Target, a flavodoxin family protein from Actinomycetota: MDDKYVIAFNSSPRKEKGFTAMVLERFMAGAASEGAETETVYLAGKKIADCLGCTWCWFKTPGMCRHKDDVPALHEKMLSADVIIHASPLYICNMNGIMKRFLDRIMPLAEPYQEYHDGVCTHPHEQNPEIRHVLVSTCGFPGLRNFDPLVLAAERMAEVGGGHLHAAVLFPSSVLLARDPCPAEEQLDYVFRAGREVVGEGISEETVRGYSRPYVEPQAYVDELNELFRVLRENALRKS

Starting design, a 73-residue minibinder: MKKFSLMLDLALAMLSQYIRQTDDPEKKELAKEELEALKDFERNDGEDSSDEEVLQVPAEAMSVVIDDMPFFD

A model of the two together, with the target as the first chain:
Amino acid sequence: MDDKYVIAFNSSPRKEKGFTAMVLERFMAGAASEGAETETVYLAGKKIADCLGCTWCWFKTPGMCRHKDDVPALHEKMLSADVIIHASPLYICNMNGIMKRFLDRIMPLAEPYQEYHDGVCTHPHEQNPEIRHVLVSTCGFPGLRNFDPLVLAAERMAEVGGGHLHAAVLFPSSVLLARDPCPAEEQLDYVFRAGREVVGEGISEETVRGYSRPYVEPQAYVDELNELFRVLRENALRKS
Amino acid sequence: MKKFSLMLDLALAMLSQYIRQTDDPEKKELAKEELEALKDFERNDGEDSSDEEVLQVPAEAMSVVIDDMPFFD
């Protein structure tokens, strides 16, 4: 049967123990509940060398990077997927360095030639526009606007692949995800629903609105968190 | 009975996350003790907690997590 294959690359340094995994696991559980084969790859546990910009993968061994690490096998899995998820905590306005190092290794999957269209230049590659790309991210800051540069990057990468970013699943105020009971449980129920929909007709606007609904007042979150930080910092300074 | 403050929610959440993420078994156990003590404070916070206690008790419980603050993922 045509079971869907959903692969996620999670770049959190904390792997399955971090906030990004809390959100991603709910999404993946939704996809699995529809019969999809799901796989989560924790990039922090993989051997991923930096791209050297050497063009070996274009002119010496076309299609093959000179690095002998985990990346070629990860690319094989990625190329067989119906849904590809990039899950990254927001570090300094964008994806974290672990994710970027992985993304930089994509060049063996492209050809060296250039295609120029509407002010954008790309390399030809075999990427299929039917593949659904999803961004998952978490941030300790409140509010959705801090994710804007990361979302733009994800949208551009999907456009290079000949399609569009299918959805962004973004959780600010991420500390509160660890609260029991979780104040974002309704939003996480919509993340589960998004996982179901991504392997079907696609994630609906209602589902996006559902998981995007705020679950804490931003100024109150900031004020209370700063008060905790102030006391902890004062205590640390007195001991030193 | 007092309503739960966001301050208390944040401290409880941070202790819970620290327990998940820390590899130091001694620190993990200390954080578990602080979490349970803070849950008891929340359950019994009611009639007699002063404004100072509402701030100081969560902050003191949080002192165990400062070696790996559970704010970034």
């Amino acid at each position: 049967m045509d079971d869907k294959y959903v692969i996620a690359f999670n770049s959190s340094p904390r792997k399955e123990k971090g906030f990004t995994a809390m959100v991603l696991e709910r999404f993946m559980a939704g996809a699995a509940s529809e019969g999809a084969e799901t796989e989560t790859v924790y990039l922090a546990g993989k051997k991923i060398a930096d791209c050297l910009g050497c063009t070996w993968c274009w002119f010496k061994t076309p299609g093959m990077c000179r690095h002998k690490d985990d990346v070629p096998a990860l690319h094989e899995k990625m190329l067989s997927a119906d849904v590809i998820i990039h899950a990254s905590p927001l570090y300094i306005c964008n994806m974290n360095g672990i994710m970027k190092r992985f993304l930089d290794r994509i060049m063996p999957l492209a050809e060296p030639y250039q295609e120029y269209h509407d002010g954008v230049c790309t390399h030809p590659h075999e990427q299929n526009p039917e593949i659904r790309h999803v961004l998952v991210s978490t941030c300790g800051f409140p509010g959705l606007r801090n994710f804007d540069p990361l979302v733009l990057a994800a949208e551009r990468m999907a456009e290079v692949g000949g399609g569009h970013l299918h959805a962004a699943v973004l959780f600010p105020s991420s500390v509160l995800l660890a609260r029991d009971p979780c104040p974002a449980e309704e939003q996480l129920d919509y993340v589960f629903r998004a996982g179901r929909e991504v392997v079907g007709e696609g994630i609906s606007e209602e589902t996006v609105r559902g998981y995007s609904r705020p679950y804490v007042e931003p100024q109150a979150y900031v004020d209370e968190l700063n008060e905790l930080f102030r006391v902890l910092r004062e205590n640390a300074l007195r001991k030193s | 009975m007092k309503k739960f403050s966001l301050m208390l929610d944040l401290a409880l959440a941070m202790l819970s996350q620290y327990i998940r993420q820390t590899d130091d078994p001694e620190k993990k156990e200390l954080a578990k003790e602080e979490l349970e003590a803070l849950k008891d404070f929340e359950r019994n916070d009611g009639e007699d907690s002063s404004d100072e206690e509402v701030l100081q008790v969560p902050a003191e419980a949080m002192s165990v997590v400062i070696d790996d603050m559970p704010f970034f993922d």

The site on the target combined a hydrophobic patch (V175, L176), a neighbouring helix (roughly A220 to L232) and a loop region (S12 to T20), with basic side chains at R14, K17 and R179. Binder helix 1 crossed the patch, helix 3 lay against the target helix, and the C-terminal tail reached the loop region. All structures and binding effects described here were computed, not measured. Each round made one or more swaps in the parent, the best design up to that point.

Round 1 tried P70V in the tail, where proline only grazed target F19 and V175. With P70V introduced, the predicted verdict for binding was impairment, and the parent stayed. Valine rested against target R14, but binder Q21 lost its hydrogen bond to that arginine and helix 1 shed some packing. Proline's rigidity may have helped shape the tail.

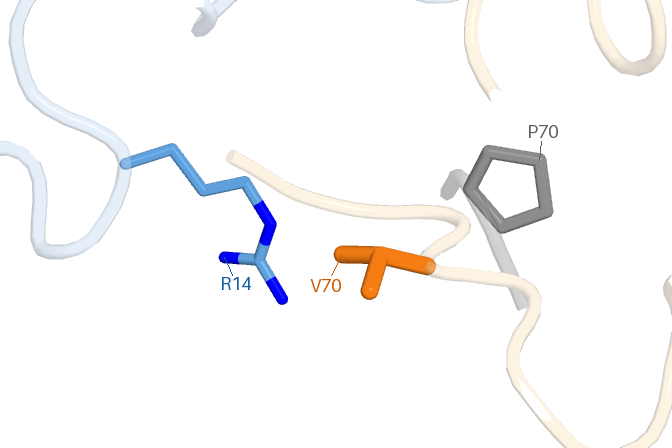
P70V beside target R14, with the old side chain gray, the new one orange and the target residue blue. Throughout, dashed lines are the polar contacts of just the one model drawn; only those that persist from model to model count as bonds in the text.

Round 2 combined Q56Y in helix 3 with I66L in the tail. The old residues lightly brushed target V231 and L232, respectively. The variant was predicted to bind about as well as the parent and was not kept. Both new side chains packed more closely on those same partners, so extra hydrophobic contact here apparently added little.

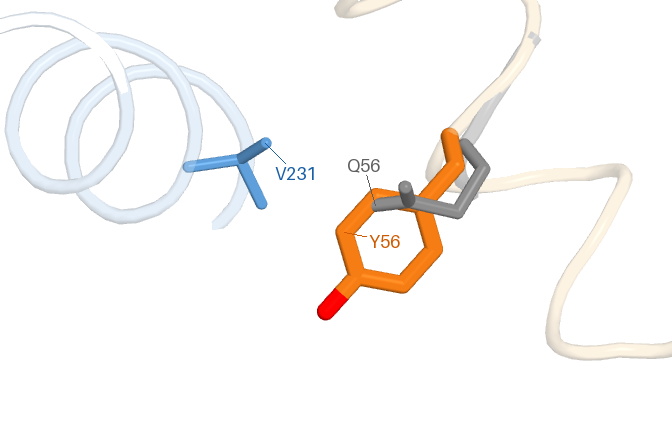
Q56Y with target V231.

Round 3 paired Q21R, in helix 1, with D68N, in the tail. Both old residues engaged target R14, Q21 by a hydrogen bond and D68 by a salt bridge. Binder with these swaps: a weaker predicted hit than the parent, so it was dropped. R21 put a positive charge near target R14, while neutral N68 hardly reached it. Trading attraction for repulsion probably hurt, though the swaps were not tested separately.

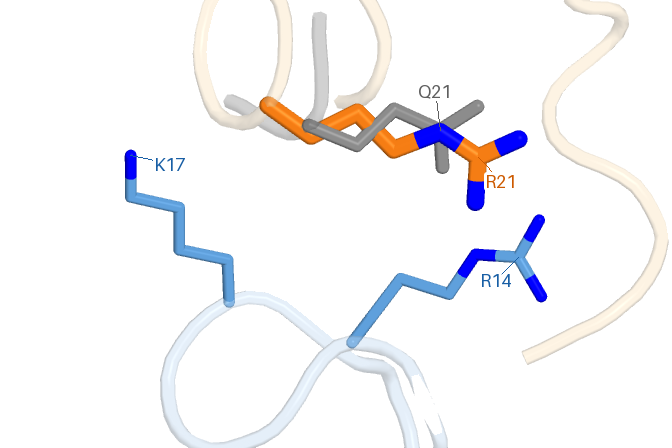
Q21R with target R14 and K17.

Round 4 made L6K and D9S in helix 1. L6 sat among target L176, V216, A220 and E224, and D9 formed a salt bridge with target R179. With both introduced, the computed verdict was impairment, and neither was kept. Lysine retained only the packing on E224, and serine offered R179 a hydrogen bond. Lost hydrophobic burial, lost charge pairing or both could have been responsible.

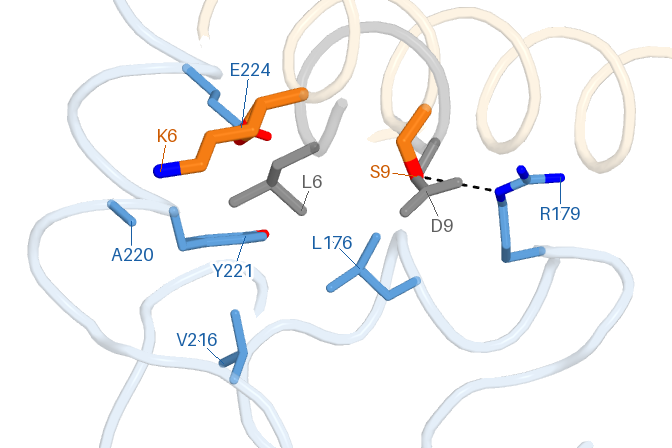
L6K and D9S with target L176, R179, V216, A220, Y221 and E224.

Round 5 tested M62L in helix 3, where methionine lay against target L228 and L232. The M62L variant was predicted to bind better and became the parent. Leucine touched the same residues, so the contacts alone did not explain the gain. Its less flexible side chain may have cost less to order against this nonpolar surface.

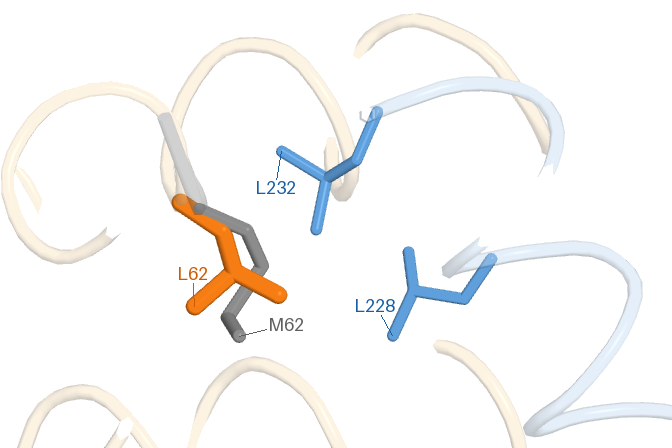
M62L with target L228 and L232.

Round 6 tried I66E, replacing a tail residue in marginal contact with target L232 and A236. Binder with I66E: a weaker hit than the parent in the prediction, and discarded. Glutamate formed a salt bridge with target K239, but binder Q56 lost a hydrogen bond to target N235, and binder M14 left target F229. Since leucine had been tolerated in round 2, position 66 seemed to prefer a nonpolar side chain.

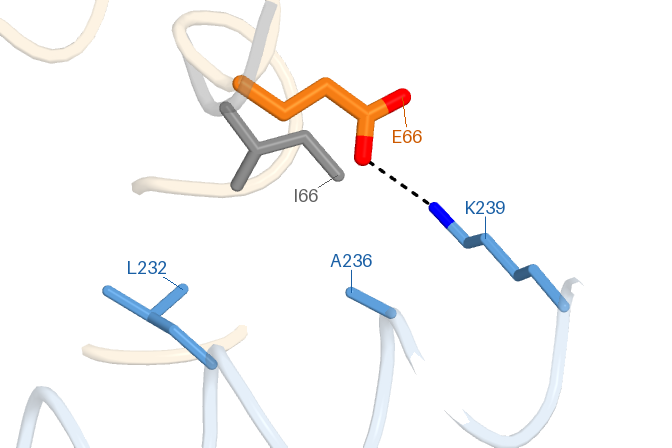
I66E with target L232, A236 and K239.

Round 7 brought in L10E, L12M, A59V and D68F. L10 nestled among target L176, Y221, E224 and L225. Binder L12 touched target R179, A59 touched target V231, and D68 paired with target R14. With all four introduced, the predicted verdict was severe impairment, and the parent stood. The variant could not be placed reliably, leaving its contacts unknown. A charge in the hydrophobic seat of L10 was a plausible cause, as was removing the acid at 68, but no swap was isolated.

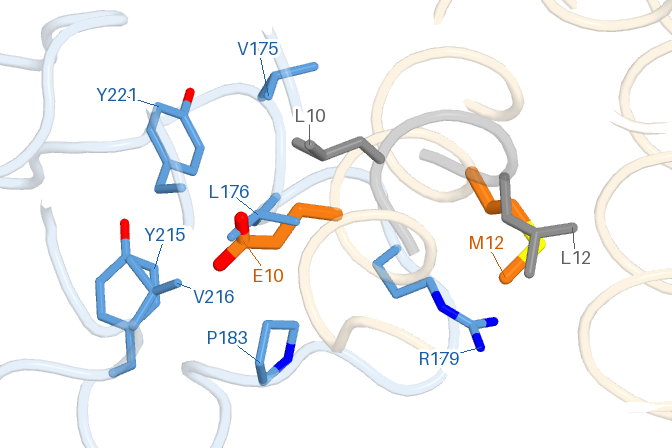
L10E and L12M, with the variant laid onto the earlier design's pose, near target V175, L176, R179 and Y221.

Round 8 changed the last residue with D73W. The aspartate hydrogen-bonded to target S12, T20 and the backbone of F19 and T20, and lay against G18, F19 and P89. The D73W variant was predicted to bind far worse and was rejected. Tryptophan merely leaned on target Y91, and the hydrogen-bond network vanished. Hydroxyls and backbone amides suit a small anion, and a bulky ring probably could neither fit among them nor satisfy them.

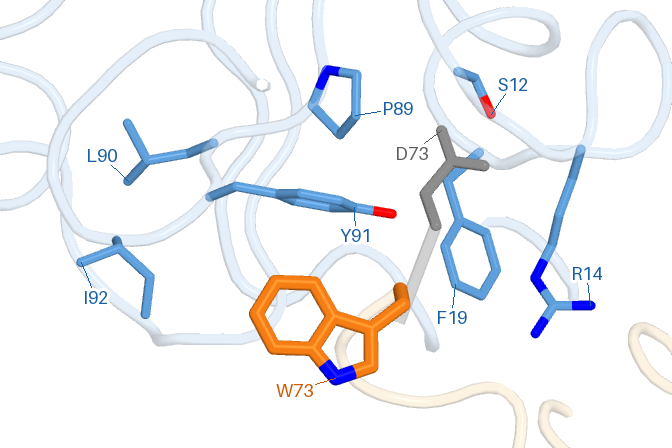
D73W with target S12, R14, F19, P89, L90, Y91 and I92.

Round 9 tested S63E in helix 3, where serine scarcely met target L232. Binder with S63E: a predicted hit comparable to the parent, which stayed. Glutamate gained a salt bridge to target K239, perhaps too exposed to water to contribute much.

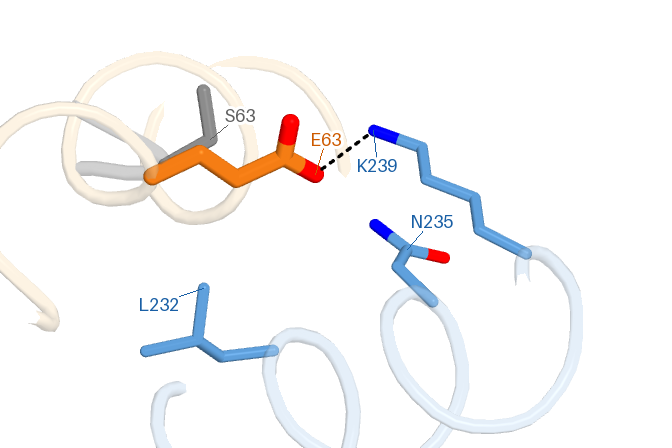
S63E with target L232, N235 and K239.

Round 10 joined L6I to F71L. L6 contacted target L176, V216, A220, Y221 and E224, while F71 in the tail rested on target G140, V175 and L225. With this pair introduced, the computed verdict was improvement, and both swaps entered the parent. I6 gave up L176 but held the rest, and L71 moved to target F229. The backbone of binder residues 5 to 7 now hydrogen-bonded to target E224. An acid suits the free amides at the start of a helix, which may have helped, although neither swap could be credited alone.

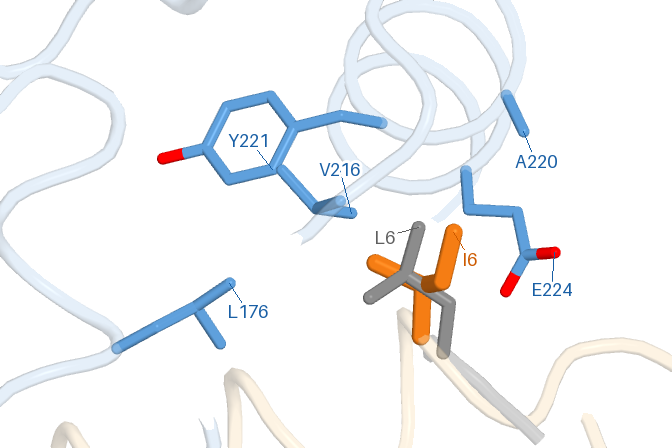
L6I with target L176, V216, A220, Y221 and E224.

Round 11 made M7A, Q21N, P58L and S63E. M7 lay along target E224, E227 and L228. Q21 skimmed target R14 and K17, P58 in helix 3 skimmed target L228, and S63 had no lasting partner. The variant was predicted to bind better, and all four swaps were carried forward. A7 kept only its E224 contacts, N21 hydrogen-bonded to the backbone of target K17, L58 remained peripheral, and E63 paired with target K239. Elsewhere, binder F4 met target E227, and binder E52 bridged to target R230 while nearing the like-charged E234. S63E alone had been neutral, so the gain probably needed some of the other swaps.

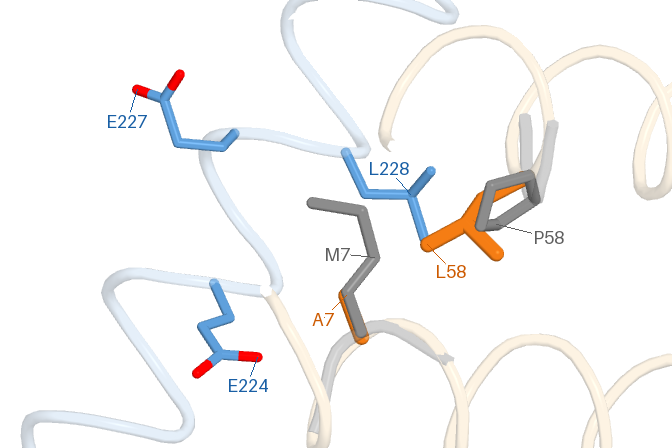
M7A and P58L with target E224, E227 and L228.

Round 12 combined L10A, Q17R, E52H and L71M. L10 packed against target V175, L176, Y221 and L225, and binder Q17 engaged target F19 and the K17 backbone. E52 paired with target R230, and L71 touched target F229. Binder with this set: a weaker modelled hit than the parent, and not retained. Alanine barely reached the hydrophobic patch, R17 kept the old contacts but approached positive target R14, and H52 lost the salt bridge. M71 still touched F229. Any of the first three changes offered a plausible explanation.

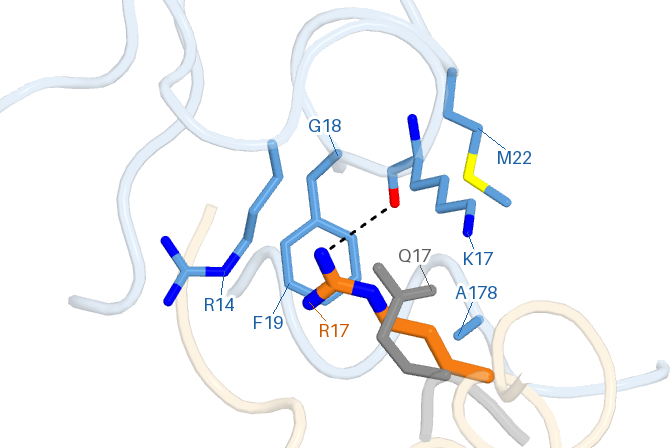
Q17R with target R14, K17, G18, F19, M22 and A178.

Round 13 tried E60S at a helix 3 position with no persistent target contact. With E60S introduced, the predicted verdict was no change, and the parent was kept. Serine found no partner either, consistent with a position outside the interface.

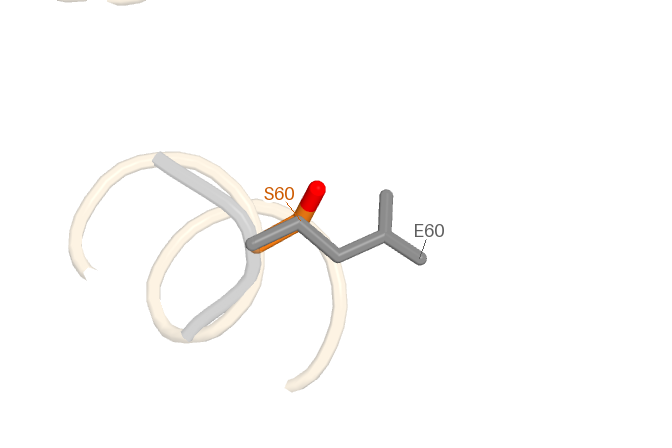
E60S, with no target residue close enough to be drawn.

Round 14 tested M14I in helix 1, where methionine by then only brushed target V175 and L225. The M14I variant was predicted to bind about as well and was not adopted. Isoleucine just grazed V175, suggesting that neither side chain contributed much directly.

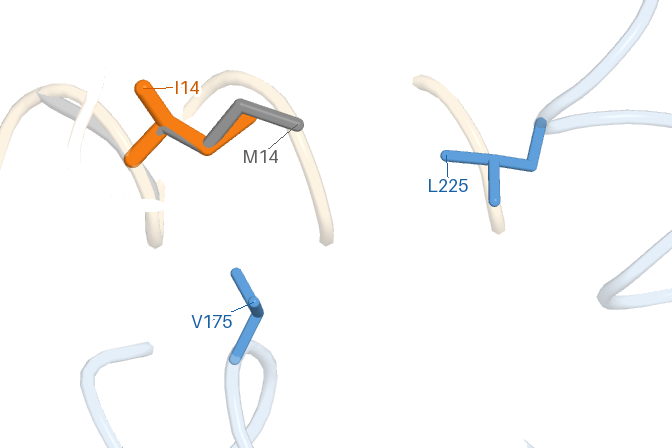
M14I with target V175 and L225.

Round 15 paired F4D with D68P. F4, just before helix 1, lay against target E224 and E227, and D68 held its salt bridge to target R14. Binder with both swaps: a far weaker predicted hit than the parent, and set aside. Neither new residue kept a stable target contact, and binder S5 and A7 lost interactions with E224. The acidic target helix may have repelled D4, while proline removed a charge pair and possibly distorted the tail.

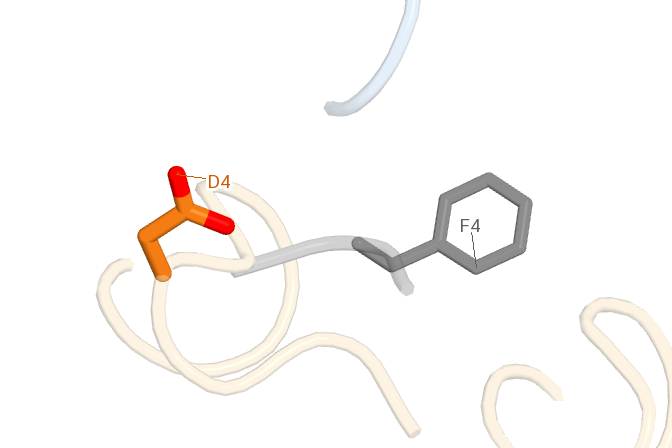
F4D, with the old binder laid onto the new pose and no target residue close enough to be drawn.

Round 16 made L55A and E63D in helix 3. L55 sat on target E227 and V231, and E63 paired with target K239. With these introduced, the computed verdict was impairment, and the parent remained. D63 preserved the salt bridge, but A55 made only faint contact, and binder E52 and Q56 lost their links to target R230 and N235. Losing leucine's bulk seemed the likelier cause, though it was not tested alone.

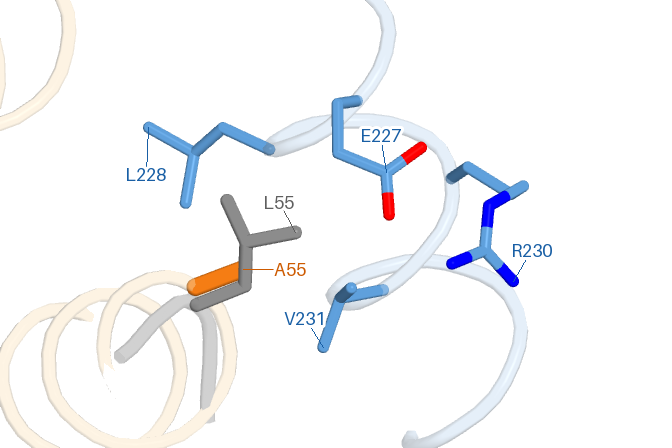
L55A with target E227, L228, R230 and V231.

The best design overall was the parent from round 11, carrying L6I, M7A, Q21N, P58L, M62L, S63E and F71L. It was predicted to bind far better than the start, with a confidently modelled interface.

Final sequence: MKKFSIALDLALAMLSQYIRNTDDPEKKELAKEELEALKDFERNDGEDSSDEEVLQVLAEALEVVIDDMPLFD

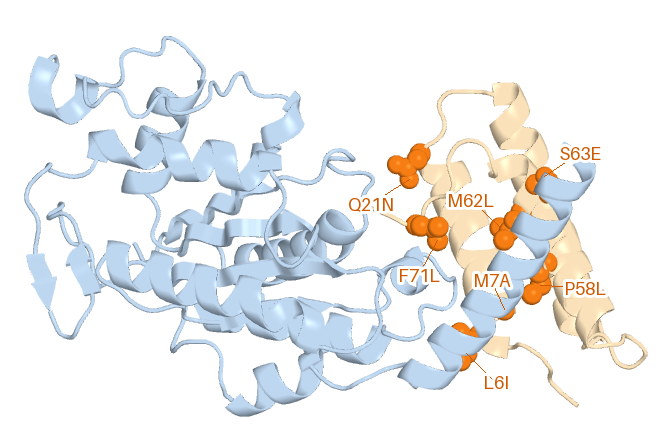
The whole final complex, with the target pale blue, the binder pale orange and side chains that differ from the start as orange spheres.

The predictions favored a binder with an acidic tail and helices offering aliphatic side chains. The clearest single-swap evidence was for aspartate at 73, held by target S12, F19 and T20, and for leucine at 62, against target L228 and L232. Grouped swaps supported, less directly, isoleucine or leucine at 6 near target V216 and Y221, leucine at 10 on the V175 and L176 patch, and leucine at 55 on target V231. They also pointed to keeping binder D9 and D68 opposite target R179 and R14. Every variant lacking D68 fared worse, though each carried other swaps. Position 66 did best when nonpolar, while 14, 60 and 63 tolerated the single swaps tried.

The predictions argued against a bulky ring at 73 and valine in place of P70. More tentatively, they disfavored charges at 6 or 10, shrinking 10 or 55 to alanine, arginine near target R14, and an acid at 4 beside target E224 and E227. Adding a salt bridge to target K239 was not enough by itself to improve predicted binding.